# Designing a nanobody against a DUF1330 protein

The target was a DUF1330 domain-containing protein from Rhodobacterales.

Target sequence: MSALMTSTIRVKDREKLQDYLRQVKALGAQYGAEMLFSGPAQGPIAGVQDHDLVVIVRFPTTEDIDALFGSEAYAPLLDLREAAADMVILKYQDAA

Starting nanobody, numbered sequentially along the chain: EVQLVESGGGLVQAGGSLRLSCVASGITDDNPMMAWYRQPPGNERDWVATILFDFTSYADSVKGRFTVSRDNAKNTLYLQMNSLEPEDTATYYCWDFLNDIWGQGTLVTVSS

In silico complex, binder last:
Amino acid sequence: MSALMTSTIRVKDREKLQDYLRQVKALGAQYGAEMLFSGPAQGPIAGVQDHDLVVIVRFPTTEDIDALFGSEAYAPLLDLREAAADMVILKYQDAA
Amino acid sequence: EVQLVESGGGLVQAGGSLRLSCVASGITDDNPMMAWYRQPPGNERDWVATILFDFTSYADSVKGRFTVSRDNAKNTLYLQMNSLEPEDTATYYCWDFLNDIWGQGTLVTVSS
């Protein structure tokens, strides 16, 4: 059983976003993160979504996602994340 | 000032190959994300491929035939296009997501 993490990203500060992405990629690798998709959102078929970028990451479990975002190493990234972008980060348990 | 210049387009027979280049000027070398798009004649611009750090993603229509890569020393993004089909005929654009800039495009024409 695996888990998915999705993030939709509206950029506020492009340099800070680059910094955040580099650091969170390095950290996520320690929790088994595997990127499945990164690319632009092509707009909604239905509903409202105006974020620029979508990232989809697979983790071994939802507990690994929780551990990443609750880790001492992640904690200092919170201010950077908020300064860099507006993000909606969601987790899902993969039924497979 | 940041500019992107695509090159490498041209006329090619179906089944052939082309490699497109996108040279970036005036930007930092540590841009983590770039993409290729294409605009077929009379249609809207469609996503083709994205590179984020070392991770690549592809539209289903090109997966297995196209490969995106980059050379940070040359500030160049590449799109290797193999097994080209007439449906791949389009103007190809590179896009720097983090700076929100586009190149002017390079025309690829695939004849049957």

Nothing was measured in the lab: the structures were computed, and each effect was judged by how a structure prediction model rated the interface.

## 1. N99->Q

The mutation N99->Q, in the binder's CDR3, was predicted to be neutral. N99 had only grazed target R14, whereas glutamine, one methylene longer, lay against it. The closer contact brought no evident benefit, and the starting sequence remained the working design.

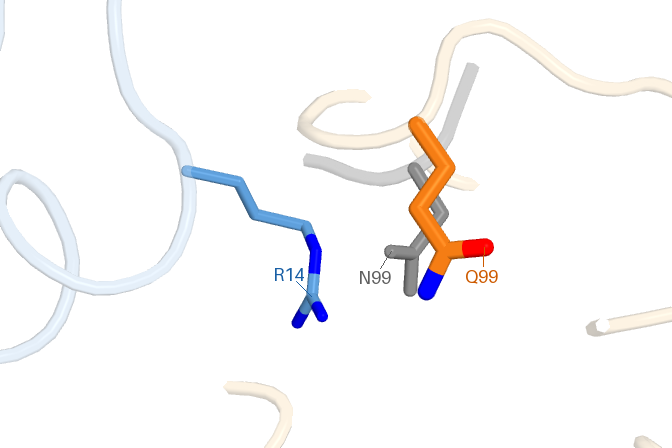
N99->Q beside target R14, with the old side chain in gray, the new one in orange and the target in blue. Throughout, dashed lines are the polar contacts of just the one model drawn; the text follows the consensus of the predictions, so the two can differ.

## 2. F55->L

With F55->L in CDR2, the design ranked better and became the working design. F55 had rested on M35, L36 and F37 along a target strand. Leucine kept those contacts and added target S38, while binder W47 reached target Q42. The smaller, branched side chain may have settled more easily against the strand.

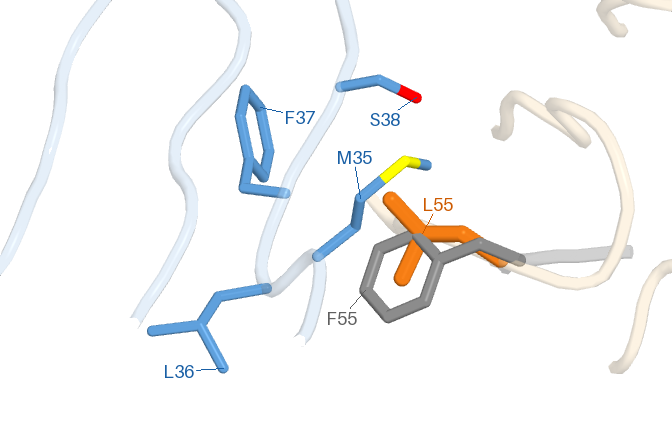
F55->L with target M35, L36, F37 and S38.

## 3. F53->M

F53->M, also in CDR2, was predicted to be strongly deleterious. F53 had lain across L21, R22 and K25 of a target helix, and with methionine the binder could not be placed reliably. A flat ring probably covered the leucine and the aliphatic stems of the basic residues better than a flexible chain could.

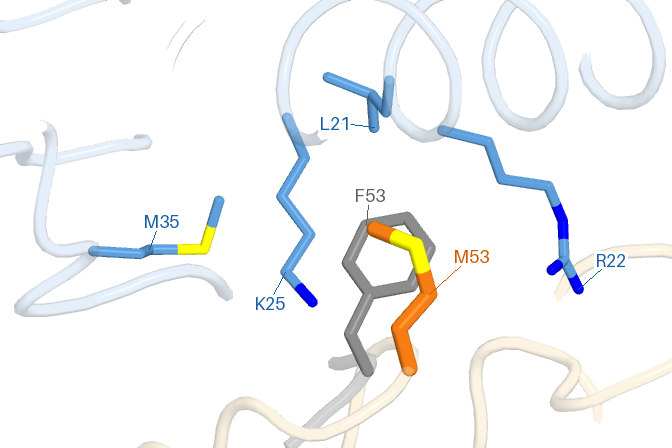
F53->M with target L21, R22, K25 and M35.

## 4. L52->Y

The design carrying L52->Y in CDR2 ranked far worse. Binder L52 had touched target M35 and S38, but the tyrosine variant had no dependable binding mode. The larger ring may have been hard to accommodate there.

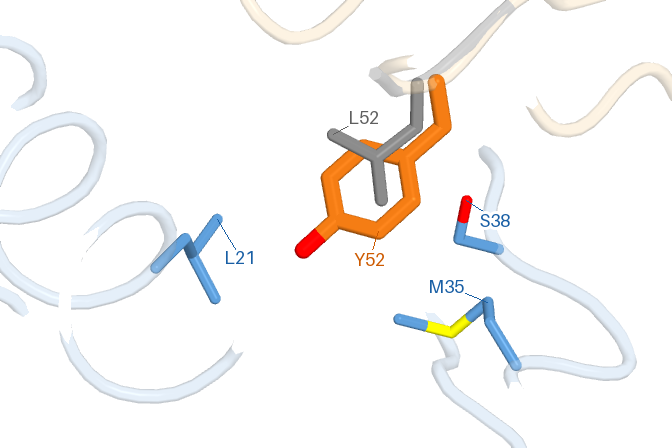
L52->Y with target L21, M35 and S38.

## 5. F97->H

After F97->H in CDR3, the nanobody was expected to be a much weaker binder. F97 had nestled among target V11, R14, L17 and L53, with a backbone hydrogen bond to R14. The variant's placement was uncertain, but a smaller, polar ring plausibly suited this largely nonpolar patch poorly.

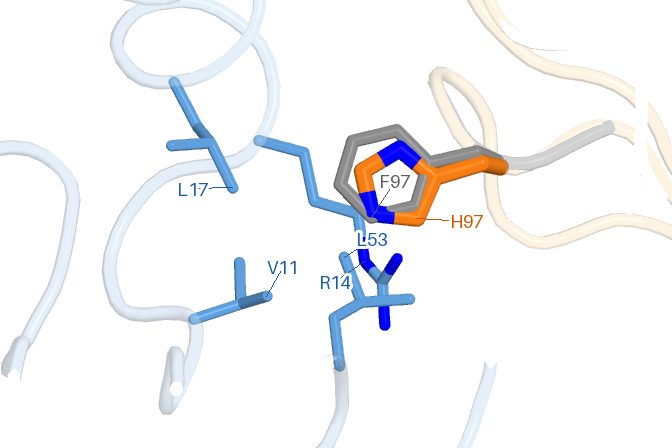
F97->H, laid onto the earlier design's pose, with target V11, R14, L17 and L53.

## 6. D30->L and D100->T

Together, D30->L in CDR1 and D100->T in CDR3 ranked far worse. The backbone of D30 had hydrogen-bonded to target Q18 and R22, and D100 had formed a salt bridge with target R14. No trustworthy complex emerged. Removing negative charge near these arginines was a plausible cause, although the two mutations' effects could not be separated.

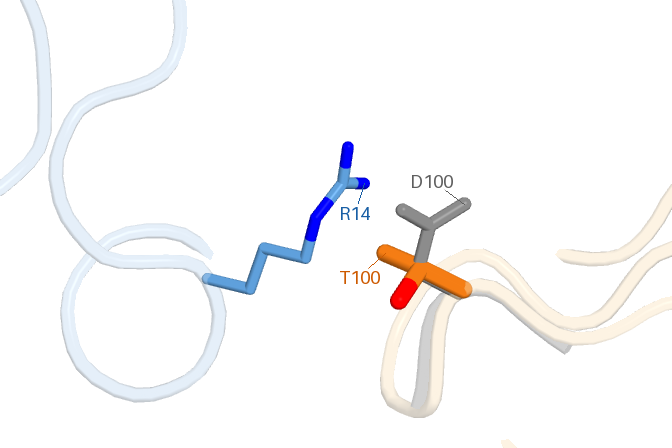
D100->T, laid onto the earlier design's pose, with target R14.

## 7. D100->Y

The single CDR3 mutation D100->Y was predicted to be highly deleterious. Aspartate had both touched target R14 and paired with its charge, whereas the tyrosine variant could not be positioned with confidence. An uncharged ring apparently could not make up for the salt bridge.

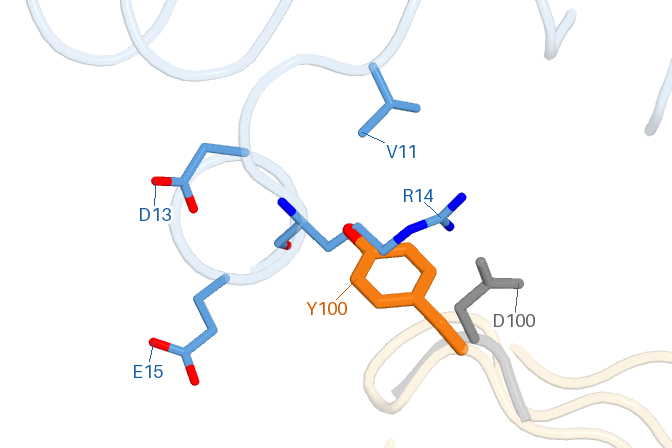
D100->Y, laid onto the earlier design's pose, with target V11, D13, R14 and E15.

## 8. F97->W

With F97->W in CDR3, the nanobody was predicted to bind much more weakly. The model found no convincing arrangement to replace phenylalanine's fit among target V11, R14, L17 and L53. Tryptophan was aromatic too, which suggested that ring size and shape mattered.

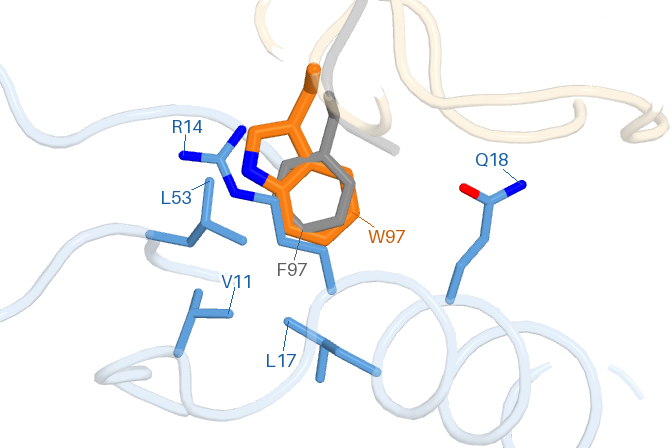
F97->W with target V11, R14, L17, Q18 and L53.

## 9. L98->F

L98->F in CDR3 ranked far worse. L98 had leaned on E15 and Q18 of the target helix, and the variant's binding mode was unresolved. A rigid ring may have been too bulky for that surface. The working design still carried only F55->L.

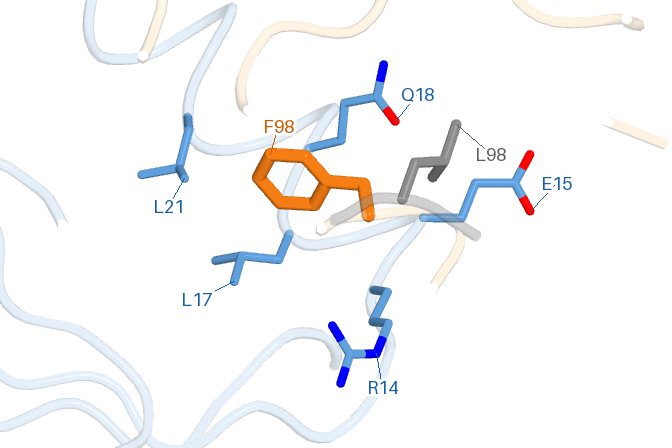
L98->F with target R14, E15, L17, Q18 and L21.

## 10. T50->F and L55->Y

The CDR2 pair T50->F and L55->Y was predicted to be beneficial, and both entered the working design. T50 had only skimmed target S38, G39 and P40, whereas F50 lay firmly over them. Y55 kept target M35 but gave up L36, F37 and S38. Elsewhere, binder F97 traded target L53 for Q18, binder L52 left target S38, and binder D30 lost its backbone hydrogen bond to target R22.

Because glycine lacks a side chain, target G39 may have offered a flat seat for the new ring. Neither mutation was tested alone, however, so the credit belonged to the pair.

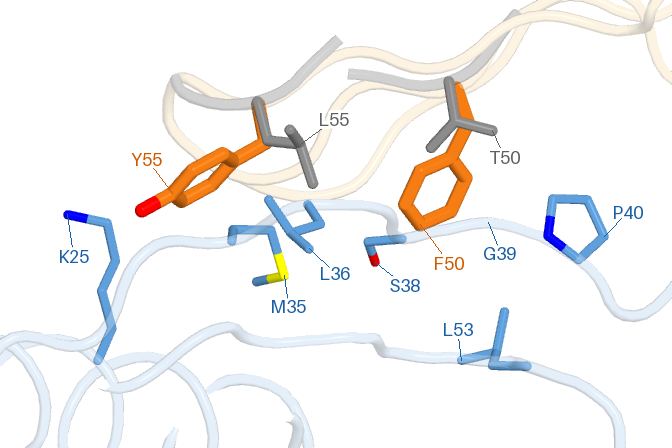
T50->F and L55->Y with target K25, M35, L36, S38, G39, P40 and L53.

## 11. F53->L and F97->Y

Combining F53->L in CDR2 with F97->Y in CDR3 gave a design that ranked far worse. The new leucine still met target L21, R22 and K25. Y97 kept target V11 but exchanged R14, L17 and Q18 for target D52 and L53, losing the backbone hydrogen bond to R14. Gains elsewhere, including a salt bridge from binder D54 to target K25, did not compensate. The contacts pointed toward position 97, but this design alone could not assign the cause.

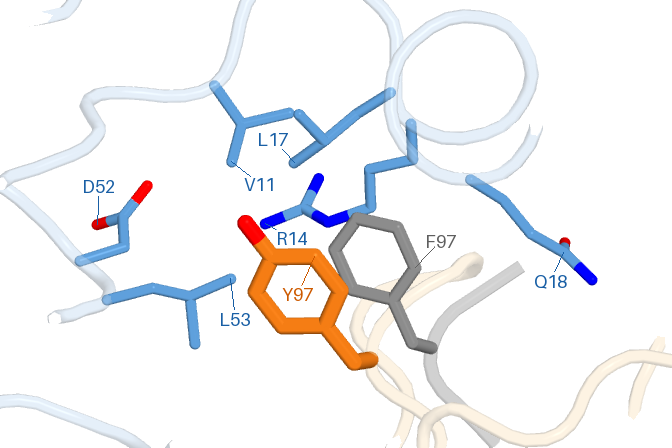
F97->Y with target V11, R14, L17, Q18, D52 and L53.

## 12. F97->Y

On its own, F97->Y was predicted to be strongly deleterious. Y97 again sat by target D52 and L53, having lost V11, R14, L17, Q18 and the backbone hydrogen bond. Binder L98 also parted from target E15. The added hydroxyl thus sufficed for a large loss, perhaps because it could not be buried where the phenyl ring had been. The separate effect of F53->L remained unknown.

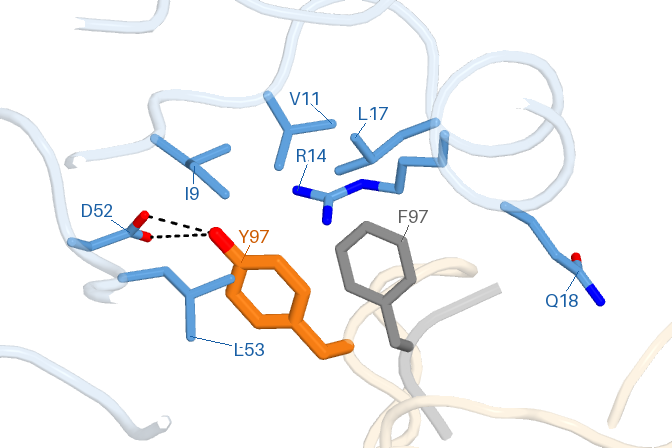
F97->Y with target I9, V11, R14, L17, Q18, D52 and L53.

## 13. L98->F

Repeated in the working design that now held F50 and Y55, L98->F ranked worse. Leucine had contacted target E15 and Q18, while phenylalanine met R14, L17 and Q18. Its binder neighbor F97 lost target Q18 and gained target L53, suggesting that the adjacent rings competed for the same stretch of helix.

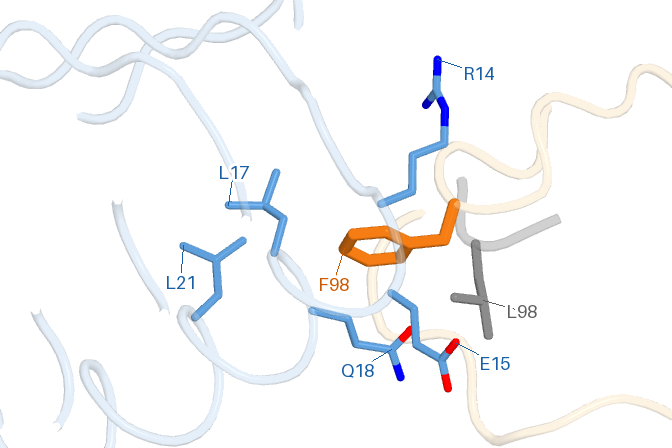
L98->F with target R14, E15, L17, Q18 and L21.

## 14. D100->E

With D100->E in CDR3, the nanobody was expected to be a weaker binder. Glutamate preserved both the contact and the salt bridge with target R14, but binder F97 slipped from target L17 and Q18 toward L53. Charge alone was evidently insufficient, and the longer side chain may have displaced the loop.

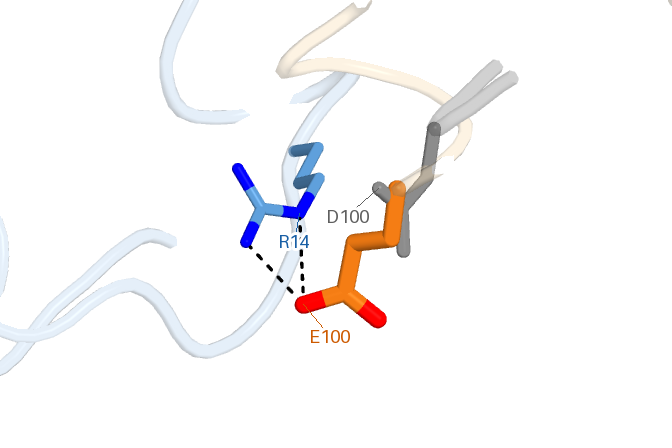
D100->E with target R14.

## 15. M33->I

The design with M33->I in CDR1 was predicted to bind more tightly and became the working design. Methionine had touched L53 on a target strand, whereas isoleucine rested on Q18 in the target helix. Its compact, beta-branched shape may have supported that contact while losing less flexibility on binding.

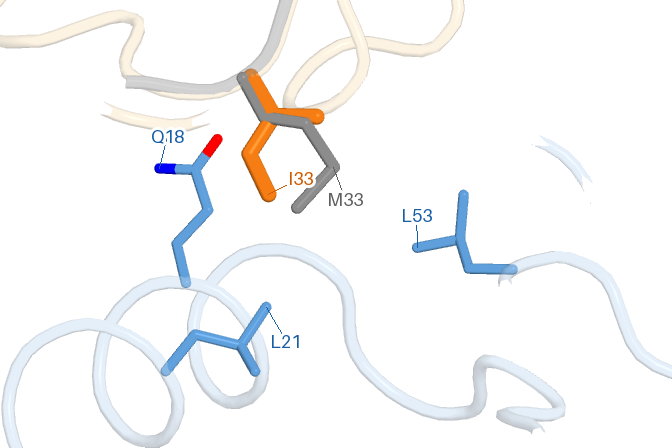
M33->I with target Q18, L21 and L53.

## 16. F50->Y

F50->Y in CDR2 ranked far worse. In the working design, F50 had covered target S38, G39, P40 and L53. Tyrosine lost target L53, kept the others and hydrogen-bonded to S38. Binder Y55 moved from target K25 toward F37 and S38, bonding to the S38 backbone. The new hydrogen bonds apparently did not repay the cost of desolvating a hydroxyl and rearranging the contacts.

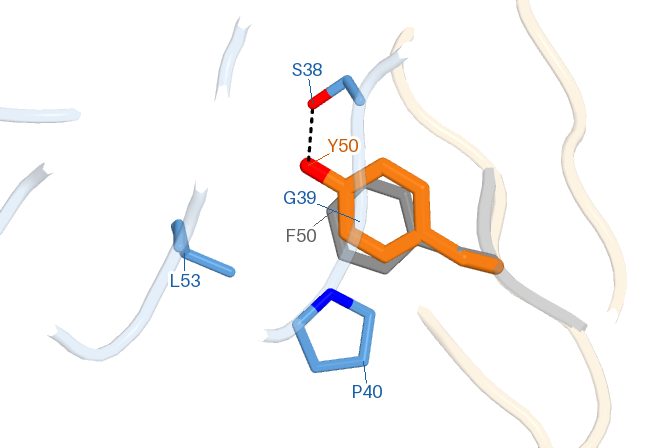
F50->Y with target S38, G39, P40 and L53.

## 17. I33->L

The CDR1 mutation I33->L was predicted to be highly deleterious. Leucine gave up isoleucine's contact with target Q18 and only brushed target L53. Binder L52 gained target M35, while binder Y55 lost target K25. Since leucine and isoleucine are isomers, the position of the branch probably mattered more than hydrophobicity.

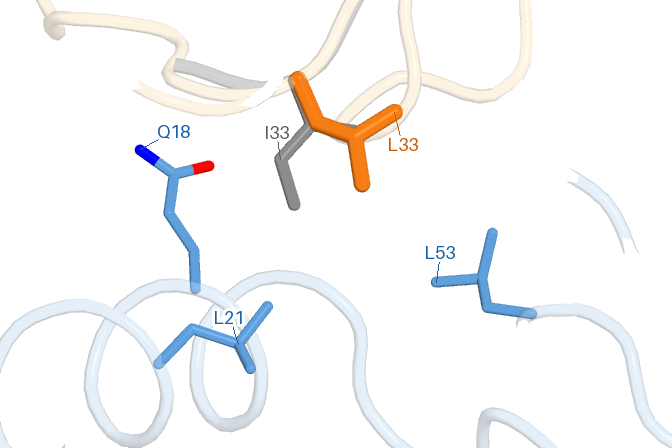
I33->L with target Q18, L21 and L53.

## 18. L52->Y and D100->E

With L52->Y in CDR2 and D100->E in CDR3, the design was predicted to bind far more weakly. Binder L52 had made only glancing contact with target L21, M35 and S38, whereas tyrosine engaged them all, plus target V55. E100 kept the salt bridge to target R14. Binder Y55, however, shifted from target K25 toward L36 and F37, and binder I33 lost target Q18.

The larger ring may have made its contacts at its neighbors' expense. Each mutation had ranked worse alone in an earlier background, so either or both could have contributed.

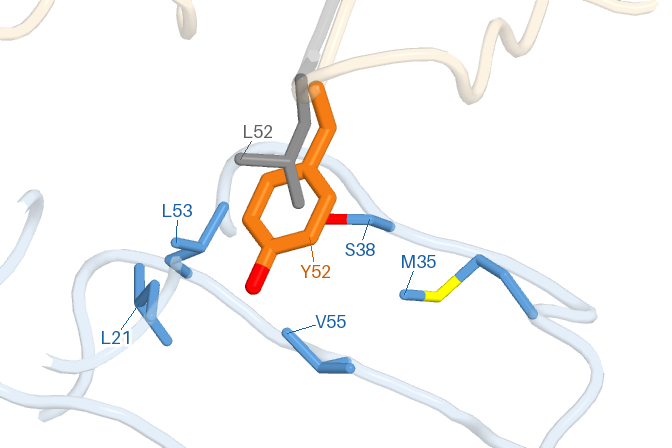
L52->Y with target L21, M35, S38, L53 and V55.

## 19. F97->V

F97->V in CDR3 ranked far worse. Valine reached only target L53, abandoning V11, R14, L17, Q18 and the backbone hydrogen bond. Although some contacts formed elsewhere, binder I33, Y55 and L98 lost target Q18, K25 and E15, respectively. Valine was nonpolar but presumably too short to fill the site.

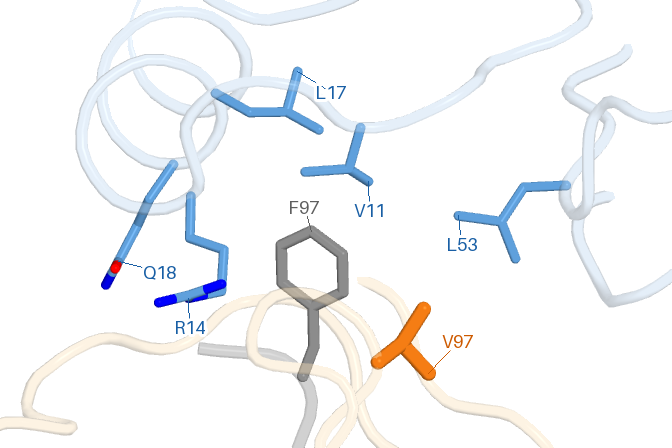
F97->V with target V11, R14, L17, Q18 and L53.

## The final design

Design 15 was the best overall. It carried M33->I, T50->F and F55->Y (by way of leucine), ranked far better than the start, and had a confidently predicted interface.

Final sequence: EVQLVESGGGLVQAGGSLRLSCVASGITDDNPIMAWYRQPPGNERDWVAFILFDYTSYADSVKGRFTVSRDNAKNTLYLQMNSLEPEDTATYYCWDFLNDIWGQGTLVTVSS

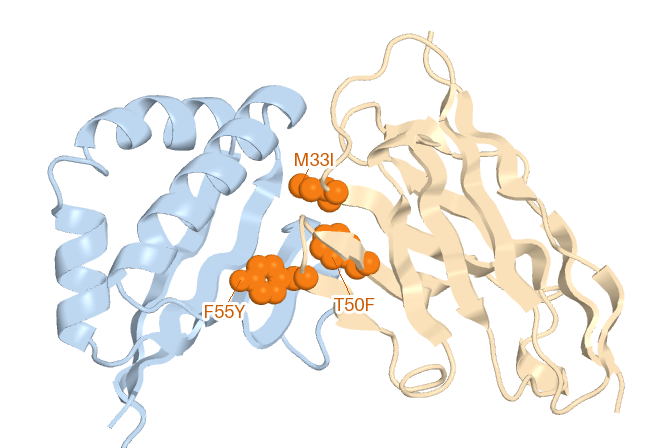
The whole final complex, with the target in pale blue, the binder in pale orange and the side chains that differ from the start as orange spheres.

## What the predictions favored for this target

Along the target helix, the predictions favored phenylalanine at binder position 97, seated among target V11, R14, L17 and Q18 with a backbone hydrogen bond to R14. Histidine, tryptophan, tyrosine and valine all ranked far worse. Nearby, they favored leucine over phenylalanine at 98, and the short, acidic D100 to pair with target R14. Binder position 33 did best with beta-branched isoleucine against target Q18, and position 53 with phenylalanine across target L21, R22 and K25. Binder D30 supplied a further salt bridge, to target R22.

On the target strands, binder F50 and Y55 were favored as a pair. F50 covered target S38 to P40 and L53, while Y55 linked target M35 to K25 on the helix. Binder W47 and S57, never varied, both rested on target F37, and S57 hydrogen-bonded to the backbone of target S38.

The predictions argued against adding a hydroxyl to the binder's rings at 50 or 97, putting tyrosine at 52, or changing the charge or length of D100. Extra contacts were no guarantee of improvement, since several designs gained them and still ranked worse while existing contacts with the target helix were lost.